User: The target is an ArsR/SmtB family transcription factor from Marinitoga.

Target sequence: MKNLLYKWGDIIFEKDVEKLANVFSVLGSPIRIKILSLLLERPYCVNHISKSLNISQPLASQHLKSLKENGFVICERDAQRIRYKISSEEFKEFLNKLISEIKKLEVIK

Starting binder: DKKEKSKDGKIEIEMTFKDGSLSVSLEIDSQGNMIKLIVKGKNPKLSKIIQKILKKVYKKMGKKTKIEDLIKAFYFLVVFLKFVLEKREKKSQ

This is the structural model for those sequences.
């Protein structure tokens, strides 16, 4: 994930385009954006995320897996609990700014 | 300010940043294929780079994403590219 962010101005290779497409396709999901918004506050387990968004645990887990596989979140393992958190402070700053701008923009149908 | 016109199966999307730094206009067909993309802004060099990246990435996203999510992903990509590339340009001065 680091190298992708540091090469945006010089994106020339097809593999970098593929990575960008995969990353932003993941972010297009309203459920995943809501999950990321929760995690900006603090780390949470899947149960809390499920209850907060009023979705099933399997669905929440599926979206968290996708976010983790794409490098947006990481896990903290505590004996019997797994909590998810945003992967870096740089990404937190980006997300805060991105969500702030999106709240000013209504989704076009 | 956002506008959407849906005629003849075409969807037109406009995105304008409040500070006037960038304006993006995207026209897509009913299947999500890009018909037209216009990127304008205060920095023409940056606008051109953003336009090139958007065209390439959108094409790849369109193969994997349903239209509703694709439009939202496009908004996120535009915001991301603007802030990342603006930061790089300022630091290289």
């Amino acid at each position: 994930m680091k190298n992708l962010l540091y090469k945006w101005g010089d994106i020339i290779f097809e593999k970098d385009v593929e990575k960008l497409a995969n990353v932003f396709s993941v972010l297009g999901s309203p459920i995943r954006i809501k999950i990321l918004s929760l995690l900006l506050e603090r780390p949470y387990c899947v149960n809390h995320i499920s209850k907060s968004l009023n979705i099933s645990q399997p669905l929440a887990s599926q979206h968290l897996k996708s976010l983790k596989e794409n490098g947006f979140v990481i896990c903290e393992r505590d004996a019997q609990r797994i909590r998810y958190k945003i992967s870096s402070e740089e990404f937190k700053e980006f997300l805060n700014k991105l969500i702030s701008e999106i709240k000013k923009l209504e989704v076009i149908k | 300010d956002k506008k959407e016109k849906s005629k003849d199966g075409k969807i037109e999307i406009e995105m304008t940043f409040k500070d006037g730094s960038l304006s993006v206009s995207l026209e897509i067909d009913s299947q999500g294929n890009m018909i037209k993309l216009i990127v304008k802004g205060k920095n023409p060099k940056l606008s051109k780079i953003i336009q090139k990246i958007l065209k390439k990435v959108y094409k790849k996203m369109g193969k994997k994403t349903k239209i509703e999510d694709l439009i939202k992903a496009f908004y996120f990509l535009v915001v991301f590219l603007k802030f990342v590339l603006e930061k790089r340009e300022k630091k290289s001065q």

Reply: Structures and outcomes alike are computed rather than measured, so every statement about binding is a prediction from a modeled interface.

User: What does p.Val57Leu/p.Met61Asn/p.Ile71Trp/p.Val79Tyr do to the starting binder?

Reply: Predicted affinity decreases. The swaps fall in the binder's first helix (57 and 61) and second helix (71 and 79). Neither design settles into a reliable placement on the target, so contacts cannot explain the drop. The starting binder remains the incumbent, the best design so far.

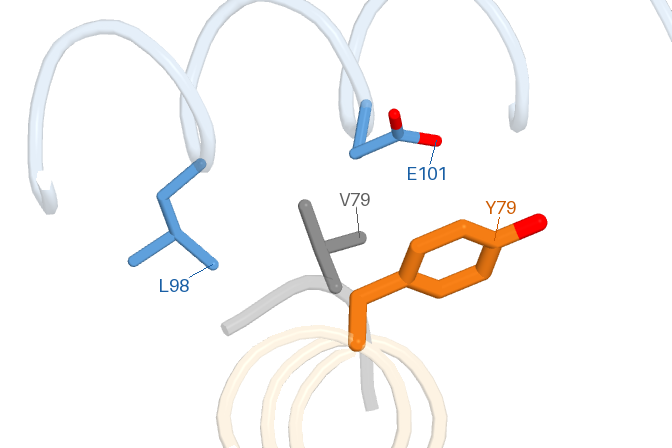
The p.Val79Tyr swap near target Leu98 and Glu101, with the old side chain in gray, the new one in orange and target residues in blue. Here and below, any dashes link polar atoms that lie close in one sampled model; the text goes by what most predictions agree on, which may be fewer bonds.

User: And p.Glu4Asp/p.Phe76Leu?

Reply: This mutant ranks higher and becomes the incumbent. A credible docking arrangement appears, with binder Leu76, in the second helix, nestled among target Phe24, Leu27, Ile33, Leu98 and Ile102. Binder Asp4, in the first strand, makes no consistent contact. Leucine may fit this hydrophobic pocket better than a rigid ring, though the swaps are not tested separately.

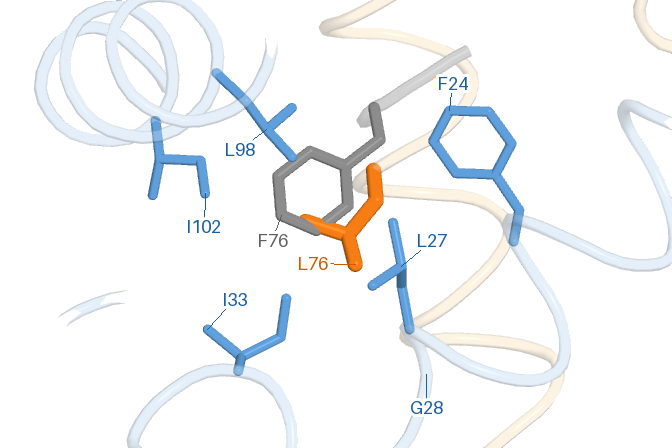
The p.Phe76Leu swap with target Phe24, Leu27, Ile33, Leu98 and Ile102.

User: How does p.Thr16Met/p.Leu77Lys/p.Leu85Ile compare with that?

Reply: It is predicted to bind much more weakly, and its placement becomes uncertain. In the incumbent, binder Thr16 pairs its backbone with that of target Glu106, binder Leu77 rests against target Phe24, and binder Leu85 has no regular partner. Putting a charged lysine on that nonpolar surface is a plausible cause, but the other swaps may contribute.

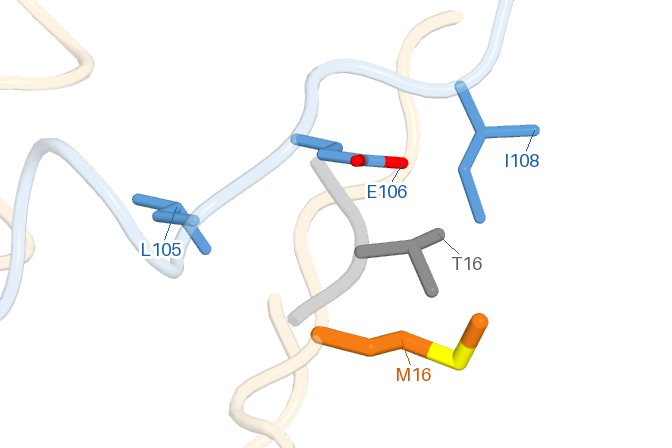
The p.Thr16Met swap beside target Leu105, Glu106 and Ile108.

User: What about p.Lys2Gln/p.Lys18His/p.Met61Ile?

Reply: Predicted binding is reduced, with no dependable model of the complex. In the incumbent, binder Lys2 grazes target Lys109, the binder's loop residue Lys18 lies against target Lys104 and bonds to its backbone, and binder Met61 covers target Ala21 and Phe24. Branched isoleucine might follow that surface less well than flexible methionine, but its effect is not isolated.

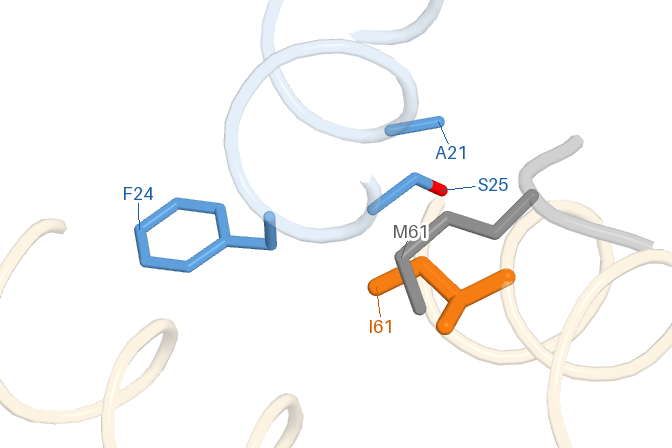
The p.Met61Ile swap near target Ala21, Phe24 and Ser25.

User: What happens with p.Lys72His/p.Leu77Val/p.Phe80Met?

Reply: Predicted affinity decreases sharply, and the binder loses its defined position. All these swaps alter the contact face of its second helix, where Lys72 meets target Pro30, Leu77 meets target Phe24, and Phe80 sits among target Trp8, Leu20, Phe24 and Phe94. Shrinking one side chain and removing a neighboring ring probably leaves this hydrophobic patch underfilled.

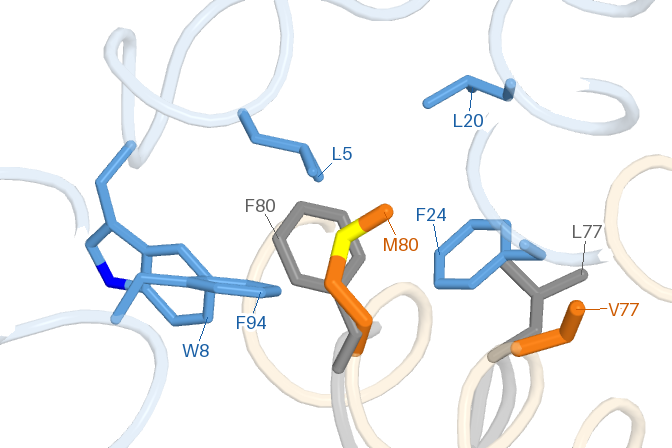
The p.Leu77Val/p.Phe80Met swaps with target Trp8, Leu20, Phe24 and Phe94.

User: And p.Glu14Asp/p.Lys18Gln/p.Ile53Lys/p.Lys60Asp?

Reply: This one ranks lower, and its docking is unresolved. In the incumbent, binder Glu14 and Lys18 make backbone hydrogen bonds to target Ile108 and Lys104, respectively. In the binder's first helix, Ile53 touches target Ile12, while Lys60 forms a salt bridge with target Glu18. Aspartate at 60 could turn that attraction into repulsion, and lysine at 53 would bring charge to a hydrophobic contact. Either could matter.

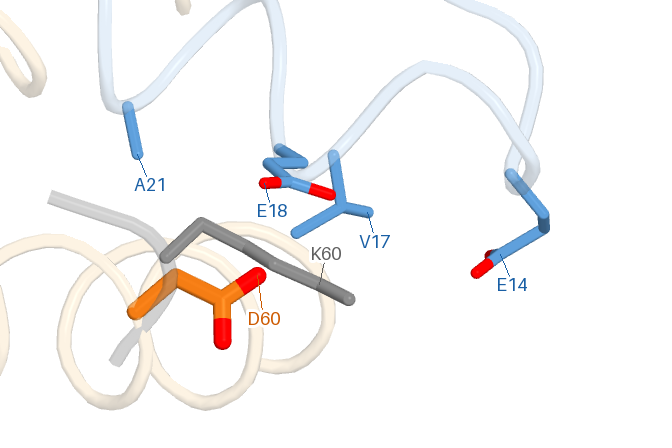
The p.Lys60Asp swap near target Glu14, Val17, Glu18 and Ala21.

User: What does p.Val79Ile/p.Val84Leu do?

Reply: Predicted binding is essentially unchanged, so the incumbent stays. Binder Ile79 lies against target Leu98 and Glu101, just as valine does, while binder position 84 trades target Trp8 for Phe13. These modest enlargements on the second helix appear tolerated together, without adding anything useful.

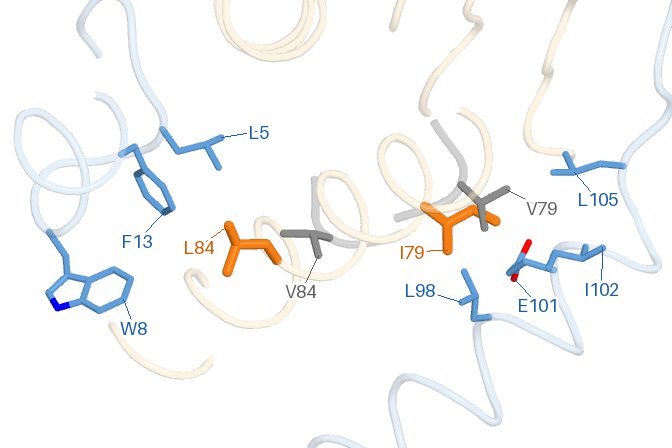
The p.Val79Ile/p.Val84Leu swaps with target Trp8, Phe13, Leu98 and Glu101.

User: How does p.Ile49Lys/p.Asp69Asn/p.Lys91Glu fare?

Reply: The combination is predicted to boost binding and is carried forward. In the binder's second helix, Asp69 only brushes target Gly28 and Pro30, whereas Asn69 settles against Gly28. Binder Tyr75 also gains contact with target Leu105. Positions 49 and 91 have no stable partner before or after. A neutral amide may be easier to bury than a carboxylate, although the gain belongs to the whole set.

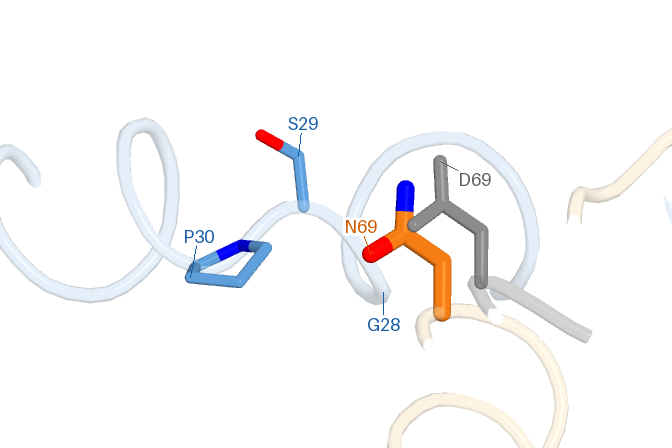
The p.Asp69Asn swap beside target Gly28, Ser29 and Pro30.

User: What about p.Asp1Asn/p.Phe83Met?

Reply: Predicted affinity increases, making this the incumbent. Binder Phe83, in the second helix, only skims target Glu93, Phe94 and Lys97, but Met83 makes firmer contact with Phe94 and Lys97, perhaps because it can bend to fit. Binder position 1 stays unengaged. Elsewhere, binder Lys18 gains hydrogen bonds to the backbone of target Lys103 and Lys104, while binder Tyr75 leaves target Leu105, so the gain need not be local.

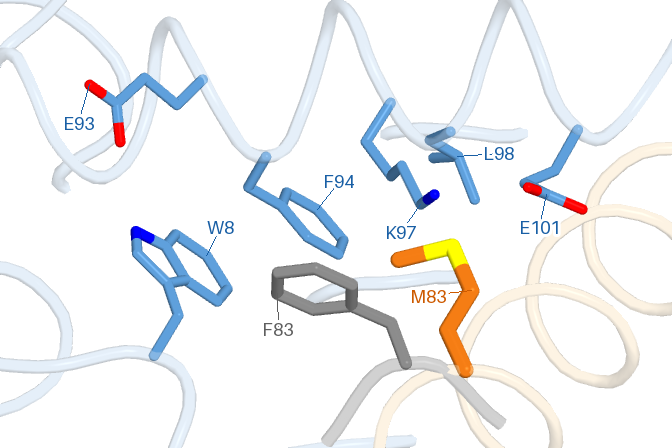
The p.Phe83Met swap with target Glu93, Phe94 and Lys97.

User: And p.Lys3Val/p.Thr65Val?

Reply: The mutant ranks about level with the incumbent and is not kept. Binder Thr65, in the loop between the helices, hydrogen bonds to target Ser25. Valine has a similar shape but no hydroxyl, and simply leans on that serine. Binder position 3 has no lasting contact either way, and binder Lys18 loses its bonds to the target backbone. These hydrogen bonds seem dispensable here.

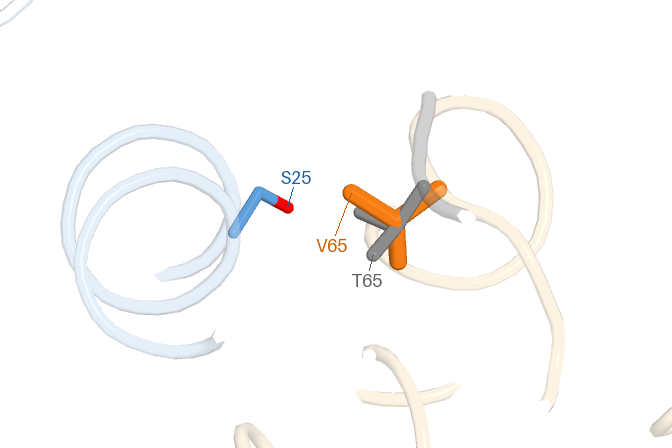
The p.Thr65Val swap next to target Ser25.

User: What does p.Thr65Val/p.Ala73Gly give?

Reply: There is no appreciable change in predicted affinity, and the incumbent holds. Binder Val65 again replaces the hydrogen bond to target Ser25 with simple contact. In the binder's second helix, Ala73 touches target Phe24, while glycine, lacking the methyl group, hardly reaches Phe24 or Gly28. Binder Arg88 gains contact with target Gly9 and a salt bridge to target Asp10, which may offset the loss.

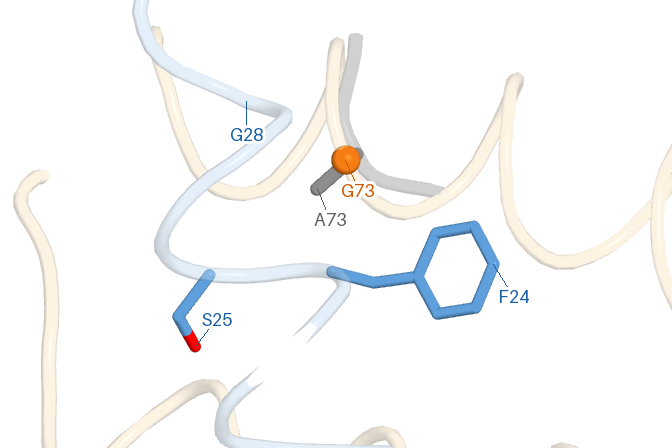
The p.Ala73Gly swap near target Phe24, Ser25 and Gly28.

User: How about p.Lys64His/p.Val79Trp?

Reply: This pair is predicted to diminish binding greatly. Binder Lys64, in the first helix, forms a salt bridge with target Glu18, and histidine makes no persistent contact. Binder Val79 touches target Leu98, Glu101, Ile102 and Leu105; tryptophan keeps Leu98 and Glu101 but exchanges the others for Lys97. Binder Tyr75 regains target Leu105, yet binder Glu14, Thr16 and Lys18 lose hydrogen bonds to the backbone of the target's tail. Both the lost charge and the bulky ring are plausible causes.

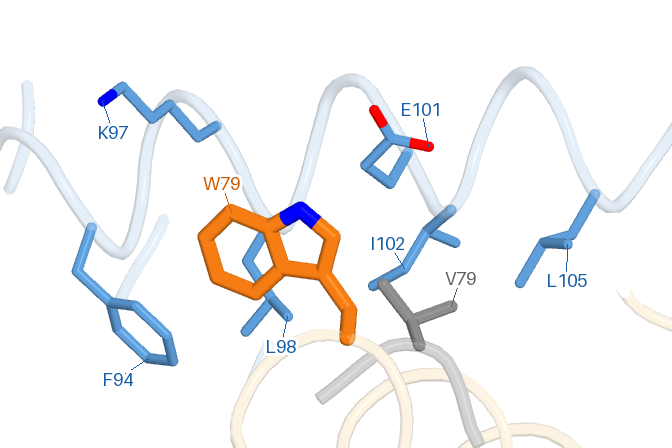
The p.Val79Trp swap with target Lys97, Leu98, Glu101, Ile102 and Leu105.

User: What happens with p.Lys3Val/p.Lys52Arg/p.Lys72Gln/p.Leu77Phe?

Reply: It is predicted to bind more tightly and takes over as incumbent. Binder Phe77 reaches target Leu20 as well as Phe24, extending leucine's hydrophobic contact. Binder Lys72 rests on target Gly28 and Pro30, whereas Gln72 hydrogen bonds to the backbone of Leu27 and Gly28. Nearby, binder Lys64 and Thr65 gain contacts with target Ser25, and binder Asn69 with target Ser29.

There are losses too. Binder Arg52 drops lysine's salt bridge to target Glu14, binder Ala73 leaves target Phe24, and binder Lys18 loses its bond to target Lys103. Binder Val3 stays unengaged. The ring and amide are the likeliest contributors, though neither is tested alone.

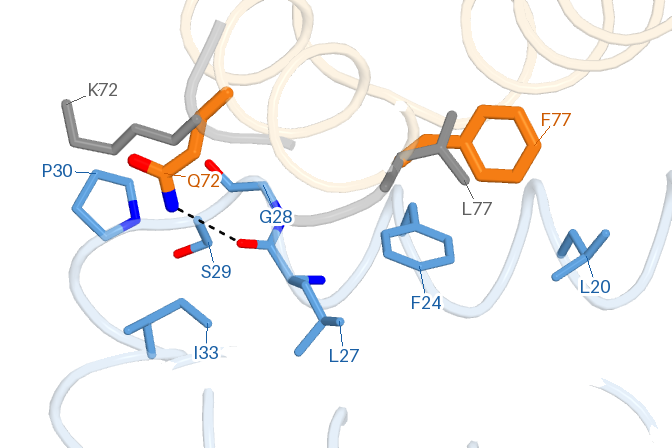
The p.Lys72Gln/p.Leu77Phe swaps with target Leu20, Phe24, Leu27, Gly28 and Pro30.

User: And p.Lys56Arg/p.Arg88Glu?

Reply: Predicted binding is about the same, so neither swap is kept. Arg56, in the binder's first helix, preserves lysine's salt bridge to target Glu14 and contact with Val17, and also touches Ile12 and bonds to its backbone. Binder Glu88 still touches target Trp8 but loses arginine's hydrogen bond to its backbone. The gain and loss may cancel, or both may be minor.

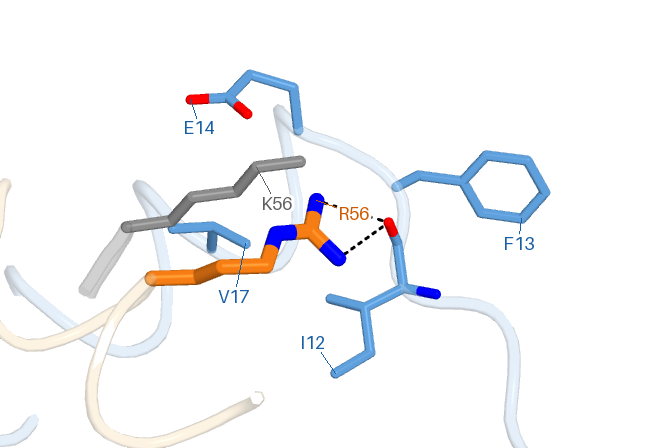
The p.Lys56Arg swap beside target Ile12, Glu14 and Val17.

User: What does p.Asn1Glu/p.Lys64Trp/p.Gln72Ser do?

Reply: The mutant ranks far lower. Binder Lys64 lies along target Glu18, Ala21 and Asn22, with a salt bridge to Glu18 and a backbone hydrogen bond to Ser25; tryptophan only grazes Ser25. Binder Ser72 still touches target Gly28 but appears too short for glutamine's hydrogen bonds. Binder position 1 loses a faint contact with target Lys109, binder Thr65 its bond to target Ser25, and binder Asn69 its contact with target Ser29. Both replacements of Lys64 accompany large predicted losses, suggesting that its charge and reach matter, though other swaps are present each time.

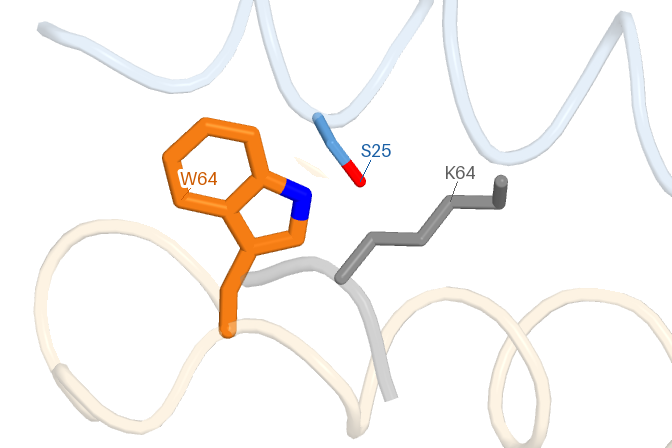
The p.Lys64Trp swap near target Ser25, with the old binder laid onto the new pose.

User: How does p.Asp4Arg/p.Val84Leu/p.Leu85Ile fare?

Reply: Predicted binding is improved, and the swaps are kept. Binder Leu84 touches target Trp8 as valine does, Ile85 gives up leucine's contact with Trp8, and position 4 has no regular partner either way. Binder Gln72 gains target Ile102, while binder Met61 leaves target Ala21. These contacts do not clearly explain the gain.

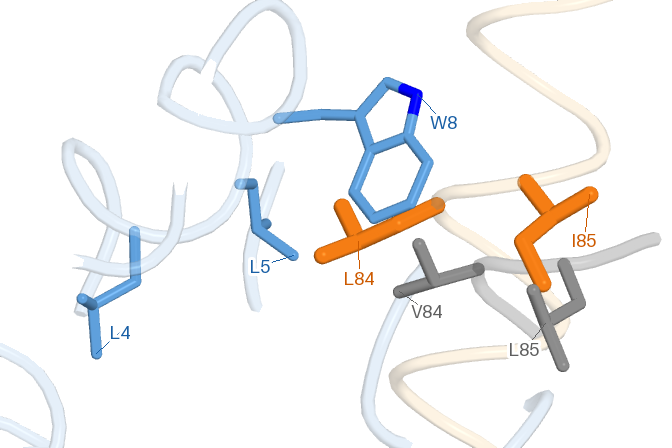
The p.Val84Leu/p.Leu85Ile swaps with target Leu4, Leu5 and Trp8.

User: Which design is best overall?

Reply: That last mutant ranks far above the starting binder and has a confidently modeled interface.

Its sequence: NKVRKSKDGKIEIEMTFKDGSLSVSLEIDSQGNMIKLIVKGKNPKLSKKIQRILKKVYKKMGKKTKIENLIQAFYLFVVFLKMLIEKREKESQ

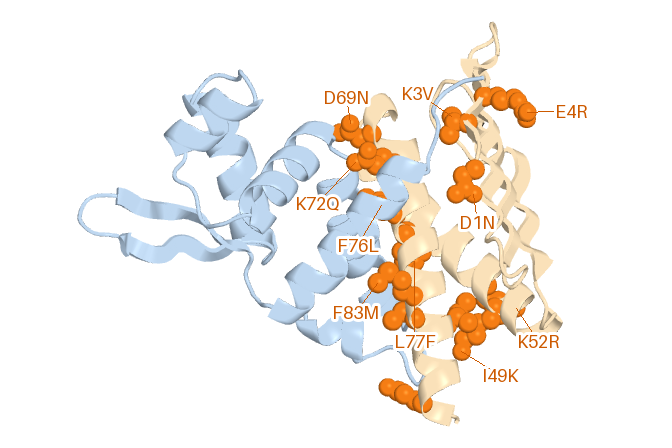
The final complex, with the target in pale blue, the binder in pale orange and side chains that differ from the start as orange spheres.

User: What does this target want from a binder?

Reply: The predictions favor a hydrophobic face on the binder's second helix: leucine at 76 for the pocket around target Phe24, Leu27, Leu98 and Ile102, phenylalanines at 77 and 80 over target Leu20 and Phe24, and flexible methionine at 83 against target Phe94 and Lys97. A compact valine or isoleucine suits 79, while binder Tyr75 and Leu84 cover target Leu105 and Trp8, respectively.

Around that core, they favor neutral amides at binder 69 and 72, beside target Gly28, and positive side chains at 56, 60 and 64, facing target Glu14 and Glu18. Binder Ile53 and Val57 add nonpolar contact along the first helix, and Val3 ends up bonded to the backbone of target Ile108.

The swaps to avoid are lysine or valine at binder 77, methionine at 80, large rings at 64 or 79, serine at 72 and a negative charge at 60. Each appears only alongside other swaps, so these warnings are inferences from the predicted losses.